# Substitutions in a minibinder against a Nocardia nuclear transport factor 2 family protein

The target is a nuclear transport factor 2 family protein from Nocardia.

Target sequence: MFDRTIATRALTVCALAALLTGTAACGGSDKESGGTPSSTRAPSVTEAVSSTYQRFFNGSTTADQKIALLENGQAFAATIKAQAGSAMAKSTTATVSNVASSGTDHADVTFTILFDGKPALAGQSGTAVRTDGAWKVTAATFCALLTLEGNPPPVCATPAPTPTS

Starting binder sequence: GNPSALNELIREFPRFLRIMAVVYREMVRRKGGKALSREELREFLELFRGFAEDFYRRLAEIA

Computed backbone of the complex, before any changes:
């Protein structure tokens, strides 16, 4: 029962701004409509970090996928799998309201955890780290949430992992 | 009875209560310690009830 903006459906009014596609991006091989760009574009830091947080805290994301989205995720595998079956875990989503880069491979994140679409933990502080070309939720962020829960796993008592390869 | 399912419920319920307590404290903290509005309290209680009903249903299934 969260339909507050039902009237905001017809925003097609200002959709013309999409003409930016005509920028000097391509060699103009107007072969077909449908825009089959032959090149891919990397997402911005904000887009990538937001996607990582939203996926990691989403109840529909599998345990294996969550492990891959988390810094040192294998060390949390048992914890992630143990939590996956509960109604609360399945109802979980997250939104990201701010991403601020703090270096090429680090970002500060402000996010909200929702249960059943209702804000439950609003305005939480977290971080993200980029490793092997992928942005991940930091172990410190997950450990802080597990500590709030009152029984953090032993891995949260160890110093942060040092990924030296 | 399934004693394994009962043991799981007994372990899960205290954790659920701890998480809900955190949720409540965070709601109050974000208001600067001020009391929740009537609507905020209702939203919290609805969330609590939804999950608590799941525990009740699961307990009844074990009996």
């Amino acid at each position: 029962m969260f339909d507050r903006t039902i009237a905001t459906r017809a925003l097609t009014v200002c959709a013309l701004a999409a003409l930016l596609t005509g920028t000097a991006a391509c060699g103009g091989s107007d072969k077909e409509s449908g825009g089959t760009p032959s090149s891919t574009r990397a997402p911005s830091v904000t887009e990538a970090v937001s996607s990582t947080y939203q996926r990691f805290f989403n109840g529909s994301t599998t345990a294996d996928q969550k492990i891959a989205l988390l810094e040192n995720g294998q060390a949390f595998a048992a914890t992630i799998k143990a939590q996956a079956g509960s109604a609360m875990a399945k109802s979980t989503t997250a939104t990201v309201s701010n991403v601020a880069s703090s270096g090429t491979d680090h970002a500060d994140v402000t996010f909200t955890i929702l249960f059943d679409g209702k804000p439950a933990l609003a305005g939480q502080s977290g971080t993200a780290v980029r490793t092997d070309g992928a942005w991940k939720v930091t172990a410190a962020t997950f450990c802080a949430l597990l500590t709030l829960e009152g029984n953090p796993p032993p891995v949260c008592a160890t110093p942060a992992p040092t990924p030296t390869s | 009875g399934n004693p394994s399912a009962l043991n799981e419920l007994i372990r899960e319920f205290p954790r659920f209560l701890r998480i809900m307590a955190v949720v409540y404290r965070e709601m109050v903290r974000r208001k600067g310690g001020k009391a929740l509005s009537r609507e905020e309290l209702r939203e919290f209680l609805e969330l609590f009830r939804g999950f608590a009903e799941d525990f009740y249903r699961r307990l009844a299934e074990i009996a």

All structures and binding effects described here are predicted by computation, not measured in a laboratory.

## Mutant 1

Combining p.Leu47Gln and p.Asp54Ser in the binder's second helix is likely detrimental to binding, relative to the starting design. Leu47 rests against the target's Phe115, whereas Gln47 hydrogen-bonds to the backbone of target Lys118. Ser54 loses a faint contact with target Ala87. Although binder Arg15 gains a hydrogen bond to target Gln83, the new polar contacts may not repay the lost hydrophobic packing.

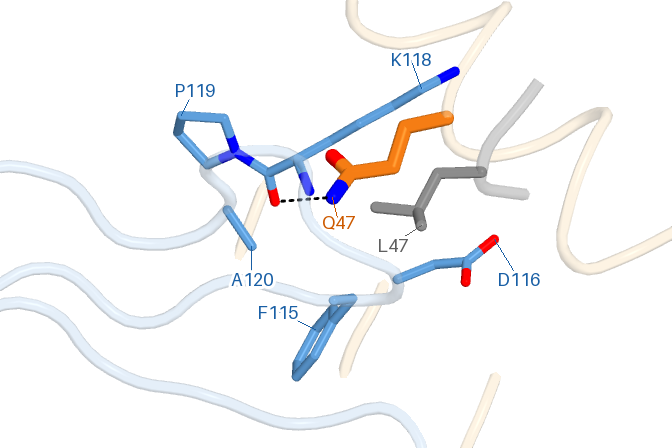
The p.Leu47Gln site near target Phe115 and Lys118, with the old side chain gray, the new one orange and target residues blue. Only one of the repeated predictions is pictured each time, with dashes for its possible hydrogen bonds; the discussion ignores those that don't recur across predictions.

## Mutant 2

With p.Arg29His and p.Asp54Gly, the complex is predicted to be about as tight as before. Arg29, in the first helix, only grazes the target's Gln124, as Asp54 does its Ala87. Neither replacement keeps a steady contact, but there seems little to lose. The starting design remains the current lead.

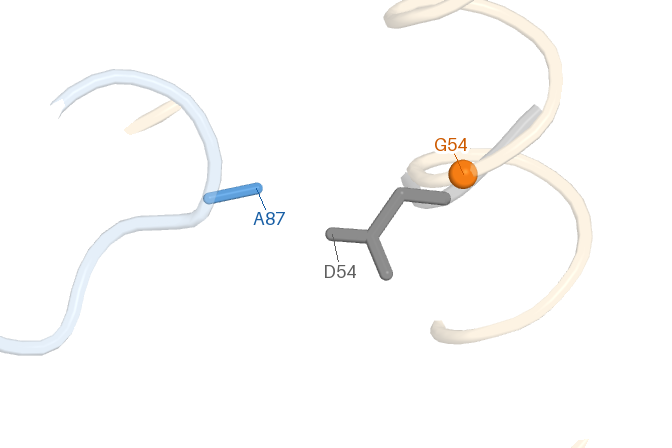
The p.Asp54Gly substitution beside target Ala87.

## Mutant 3

The variant with p.Arg30Gln and p.Phe51Ile is predicted to bind better and becomes the current lead. Arg30 packs against the target's Ala122, while Gln30 hydrogen-bonds to that residue's backbone. In the second helix, Ile51 retains phenylalanine's target partners: Ala87, Met88, Ser91 and Phe115.

Binder Leu47, Phe48 and Asp54 gain packing against target Ala120, Phe115 and Ala87, respectively. The smaller isoleucine may let the helix settle closer, though either substitution could be responsible for the improvement.

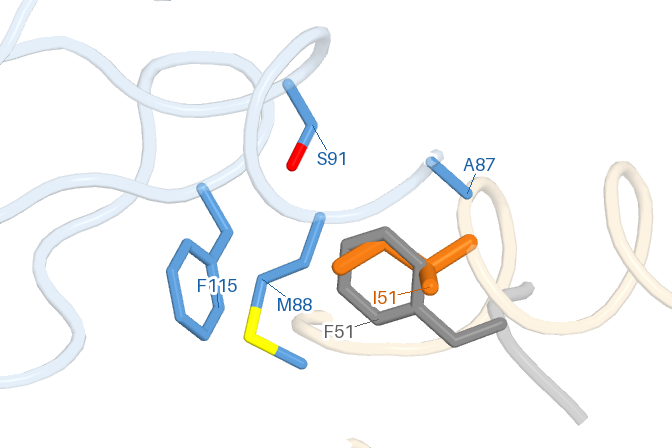
The p.Phe51Ile substitution among target Ala87, Met88, Ser91 and Phe115.

## Mutant 4

The pair p.Arg11Leu and p.Gln30Tyr likely weakens binding relative to the current lead. Binder position 11 has no steady target contact with either side chain. Tyr30 lies against the target's Ala122 and Gly123 but gives up the backbone hydrogen bond, which may be worth more than the added packing.

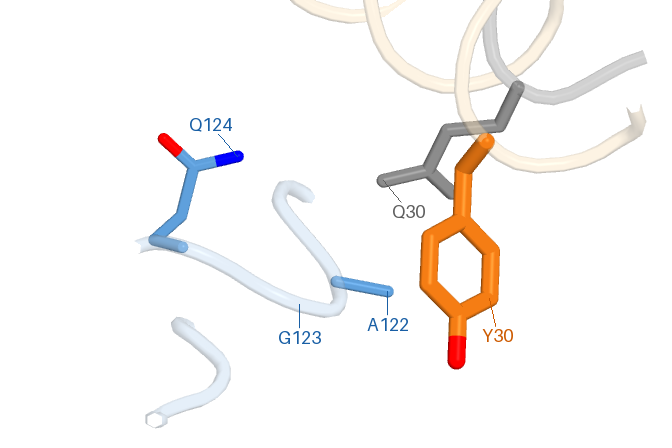
The p.Gln30Tyr substitution near target Ala122, Gly123 and Gln124.

## Mutant 5

With p.Phe16Tyr and p.Ile51Lys, the modelled complex is far less tight than the current lead's. In the first helix, Phe16 packs on the target's Met88, a contact Tyr16 loses. Lys51 leaves target Met88 and Phe115 and only brushes Ala87 and Ser91. Both substitutions bring polar groups to a greasy patch, where shedding water is probably costly.

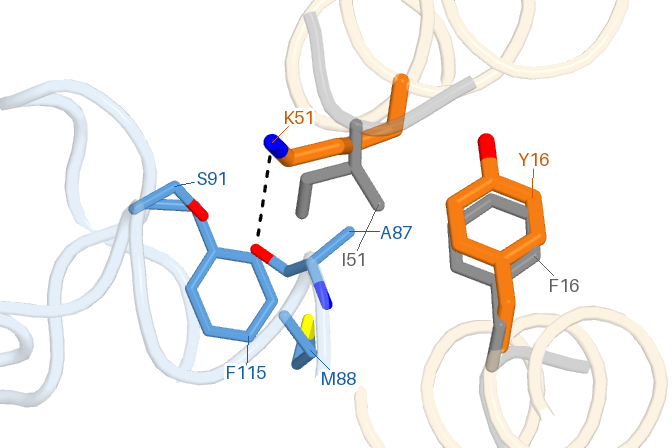
The p.Ile51Lys and p.Phe16Tyr substitutions with target Ala87, Met88, Ser91 and Phe115.

## Mutant 6

The p.Ile19Leu variant is expected to bind worse. From the first helix, Ile19 reaches the target's Met88, Phe115 and Glu149, but Leu19 misses Glu149. The two side chains are isomers, so shape probably matters: isoleucine branches at the beta carbon, next to the backbone, and leucine one carbon farther out.

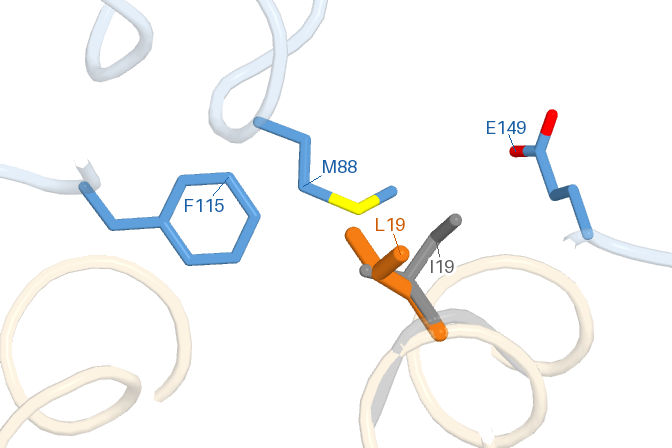
The p.Ile19Leu substitution with target Met88, Phe115 and Glu149.

## Mutant 7

Together, p.Val22Lys and p.Leu47Tyr are likely very detrimental to binding. In the current lead, Val22 meets the target's Leu148, and Leu47 sits against its Lys118 and Ala120. The mutant cannot be placed reliably on the target, so its contacts are unknown. A charge facing leucine, or a bulky ring between binder and target, could each disrupt the fit.

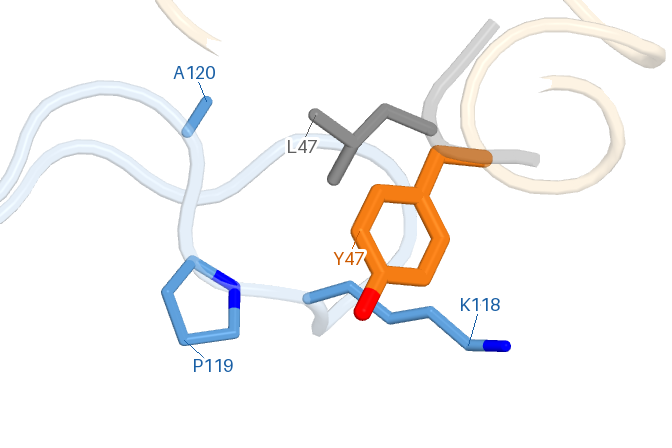
The p.Leu47Tyr substitution near target Lys118, Pro119 and Ala120.

## Mutant 8

The complex carrying p.Glu26Gln and p.Ile51Arg is predicted to be less tight. Glu26, in the first helix, packs on the target's Leu121 and hydrogen-bonds to its Gln124, whereas Gln26 merely skims target Ala122 and Gln124. Arg51 still packs against target Ala87, Met88 and Phe115, and hydrogen-bonds to Ser91. The cost could come from loosening position 26, from partly burying a charge at 51, or from both.

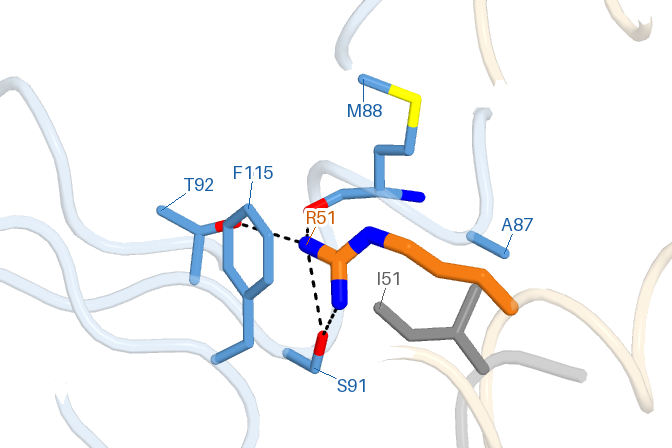
The p.Ile51Arg substitution among target Ala87, Met88, Ser91 and Phe115.

## Mutant 9

The p.Asp54Pro variant binds worse in the model. Pro54 still touches the target's Ala87, and binder Phe55 joins it there. However, binder Leu47, Phe48 and Ile51 lose their respective contacts with target Lys118, Phe115 and Ala87. Proline lacks the amide hydrogen that helical bonding needs, so it probably distorts the second helix.

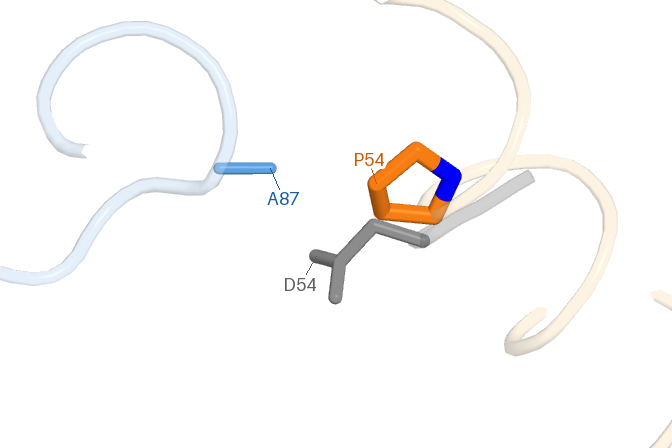
The p.Asp54Pro substitution beside target Ala87.

## Mutant 10

Relative to the current lead, p.Arg18Glu is likely unfavorable for binding. Arg18, in the first helix, donates a hydrogen bond to the backbone of the target's Glu149, while Glu18 makes no lasting contact. A carboxylate cannot donate that bond and may also be repelled by the target glutamate.

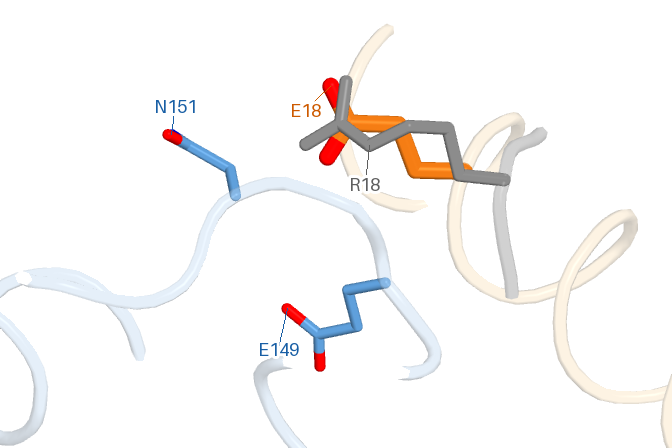
The p.Arg18Glu substitution near target Glu149 and Asn151.

## Mutant 11

With p.Leu47Ile, the computed complex is tighter, and this mutant becomes the current lead. Leu47 contacts the target's Lys118 and Ala120. Ile47 keeps Ala120 and reaches target Phe115, while binder Glu46 takes over the packing against Lys118. Moving the branch point appears to aim the hydrophobic bulk better at the aromatic ring.

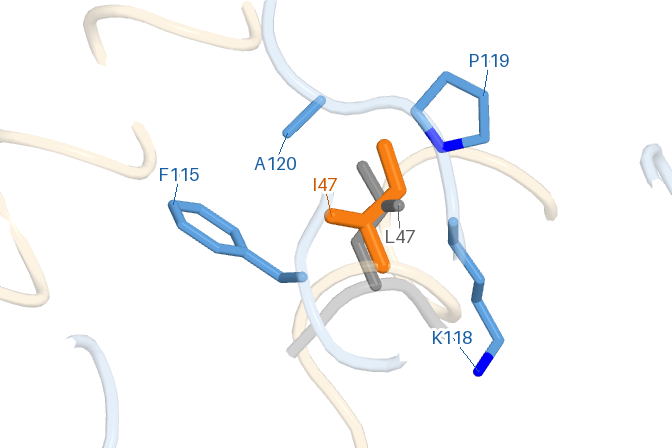
The p.Leu47Ile substitution with target Phe115, Lys118 and Ala120.

## Mutant 12

The variant with p.Ile47Leu and p.Asp54Val is predicted to bind far worse. Leu47 touches target Lys118 as well as isoleucine's partners, Phe115 and Ala120, and Val54 stays on target Ala87. Binder Met20 gains a contact with Phe115, but binder Phe48 loses it, and binder Glu46 leaves Lys118. Reversing the previous gain probably explains part of the drop. Valine may add to it, though the contacts do not show how.

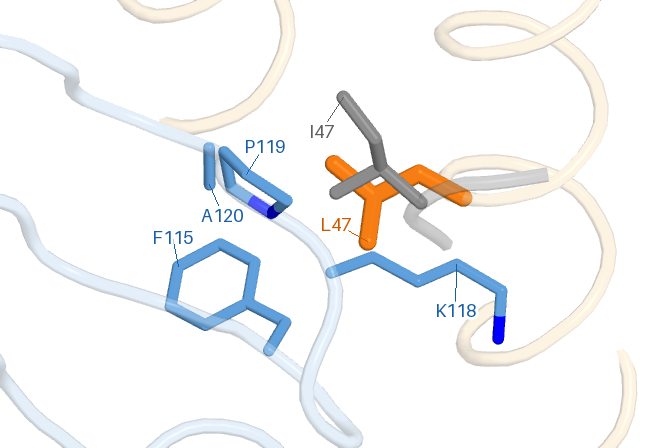
The p.Ile47Leu substitution with target Phe115, Lys118 and Ala120.

## Mutant 13

The pair p.Arg18Ala and p.Phe48Asp likely does serious harm to binding, and no dependable bound arrangement emerges. Alanine cannot supply Arg18's hydrogen bond to the backbone of target Glu149. Aspartate puts a charge where Phe48, in the second helix, packs against target Phe115. Both losses are plausible causes, and their shares cannot be separated.

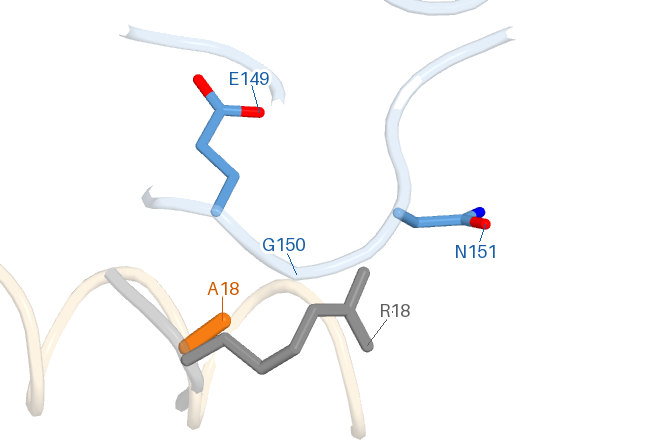
The p.Arg18Ala substitution near target Glu149, Gly150 and Asn151, with the variant laid onto the earlier design's pose.

## Mutant 14

The p.Ile51Phe complex is expected to be less tight than the current lead's. Both side chains contact the target's Ala87, Met88, Ser91 and Phe115. With the ring restored, binder Met20 gains a contact with Phe115, but binder Phe48 and Asp54 lose theirs with Phe115 and Ala87. This single reversal supports a role for isoleucine in mutant 3, perhaps because it leaves its neighbors room to pack.

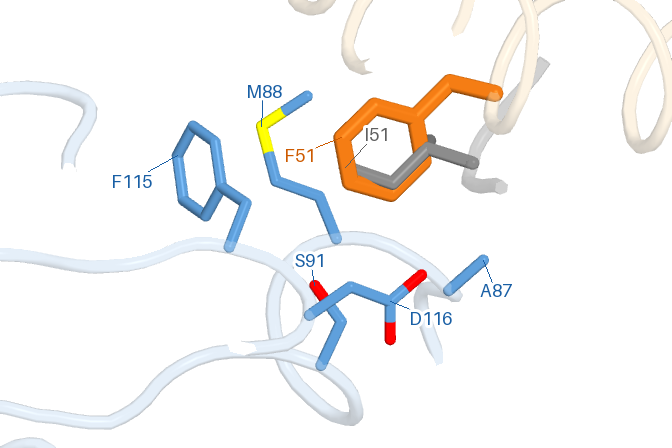
The p.Ile51Phe substitution among target Ala87, Met88, Ser91 and Phe115.

## Mutant 15

The p.Glu46Ser variant is predicted to bind about as well, so the current lead stays. Both side chains pack against the target's Lys118 from the second helix. The negative charge apparently adds little, despite the nearby lysine.

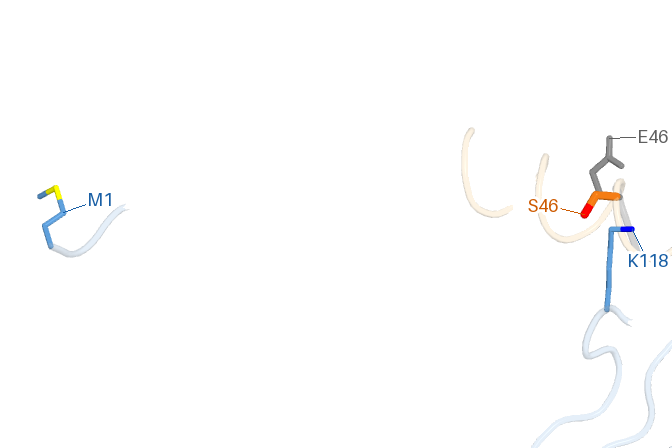
The p.Glu46Ser substitution with target Met1 and Lys118.

## Mutant 16

Combining p.Ile19Val and p.Ala35Pro is likely beneficial for binding, and both are carried into the current lead. Val19 keeps isoleucine's beta branch and its contacts with target Met88, Phe115 and Glu149. Position 35, in the loop between the binder's helices, has no steady target contact before or after. Valine may fit more comfortably, or proline may stiffen the loop, but the contacts do not explain the gain.

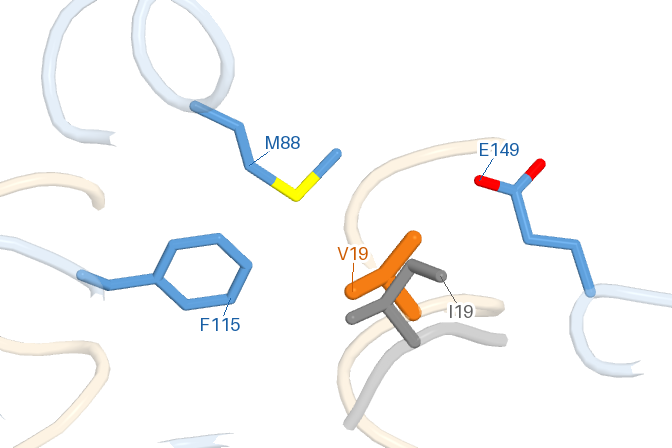
The p.Ile19Val substitution with target Met88, Phe115 and Glu149.

## Mutant 17

With p.Met27Trp, the modelled complex is about as tight as the current lead's, and the substitution is not kept. Met27, in the first helix, has no steady target partner. Trp27 hydrogen-bonds to the backbone of target Ala120, and binder Ile47 gains a contact with target Lys118. These additions bring no clear benefit, perhaps because accommodating the large ring has its own cost.

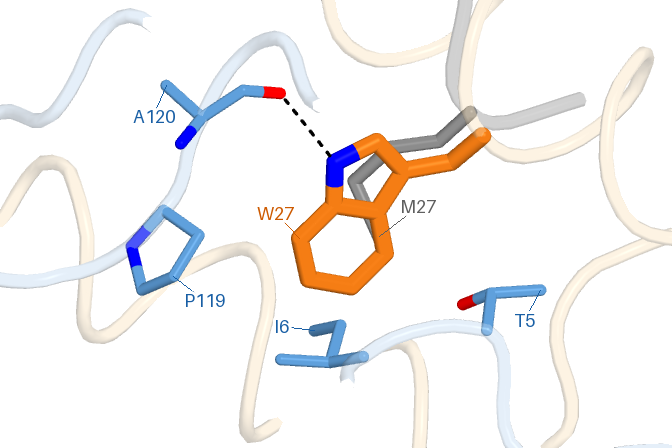
The p.Met27Trp substitution near target Pro119 and Ala120.

## What this target wants from a binder

The best design is mutant 16, which carries p.Ile19Val, p.Arg30Gln, p.Ala35Pro, p.Leu47Ile and p.Phe51Ile. It is predicted to bind far better than the starting design, with a confidently modelled interface.

Final binder sequence: GNPSALNELIREFPRFLRVMAVVYREMVRQKGGKPLSREELREFLEIFRGIAEDFYRRLAEIA

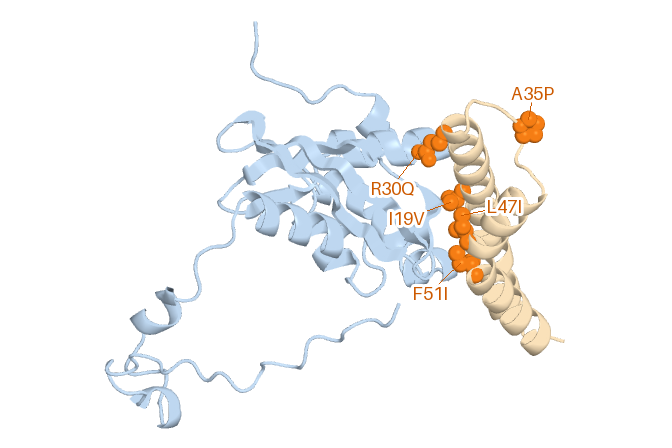
The whole final complex, with the target pale blue, the binder pale orange and side chains that differ from the start as orange spheres.

The predictions favor a hydrophobic center around the target's Met88 and Phe115, with compact, beta-branched side chains at binder positions 19, 47 and 51, supported by Phe48. Isoleucine outperforms leucine at 19 and 47, and phenylalanine at 51, while the evidence for Val19 is shared with Pro35. Binder Val22 and Val23 extend this surface to target Leu148, Ala120 and Leu121.

Around that center, the models favor polar partners. Binder Arg15 forms a salt bridge with target Glu149 and a hydrogen bond with Gln83. Binder Glu12, Glu26 and Gln30 hydrogen-bond to the target's Ala87 backbone, Gln124 and Ala122 backbone, respectively. Arginine is preferred to glutamate at binder position 18, although it is not among the final design's main contacts. Binder positions 27, 29 and 46 appear more tolerant.

The predictions argue against charged or polar groups in the hydrophobic center, extra bulk at binder positions 47 and 51, and proline at 54 in the second helix. They favor side chains that let their neighbors pack well over those that simply add a contact.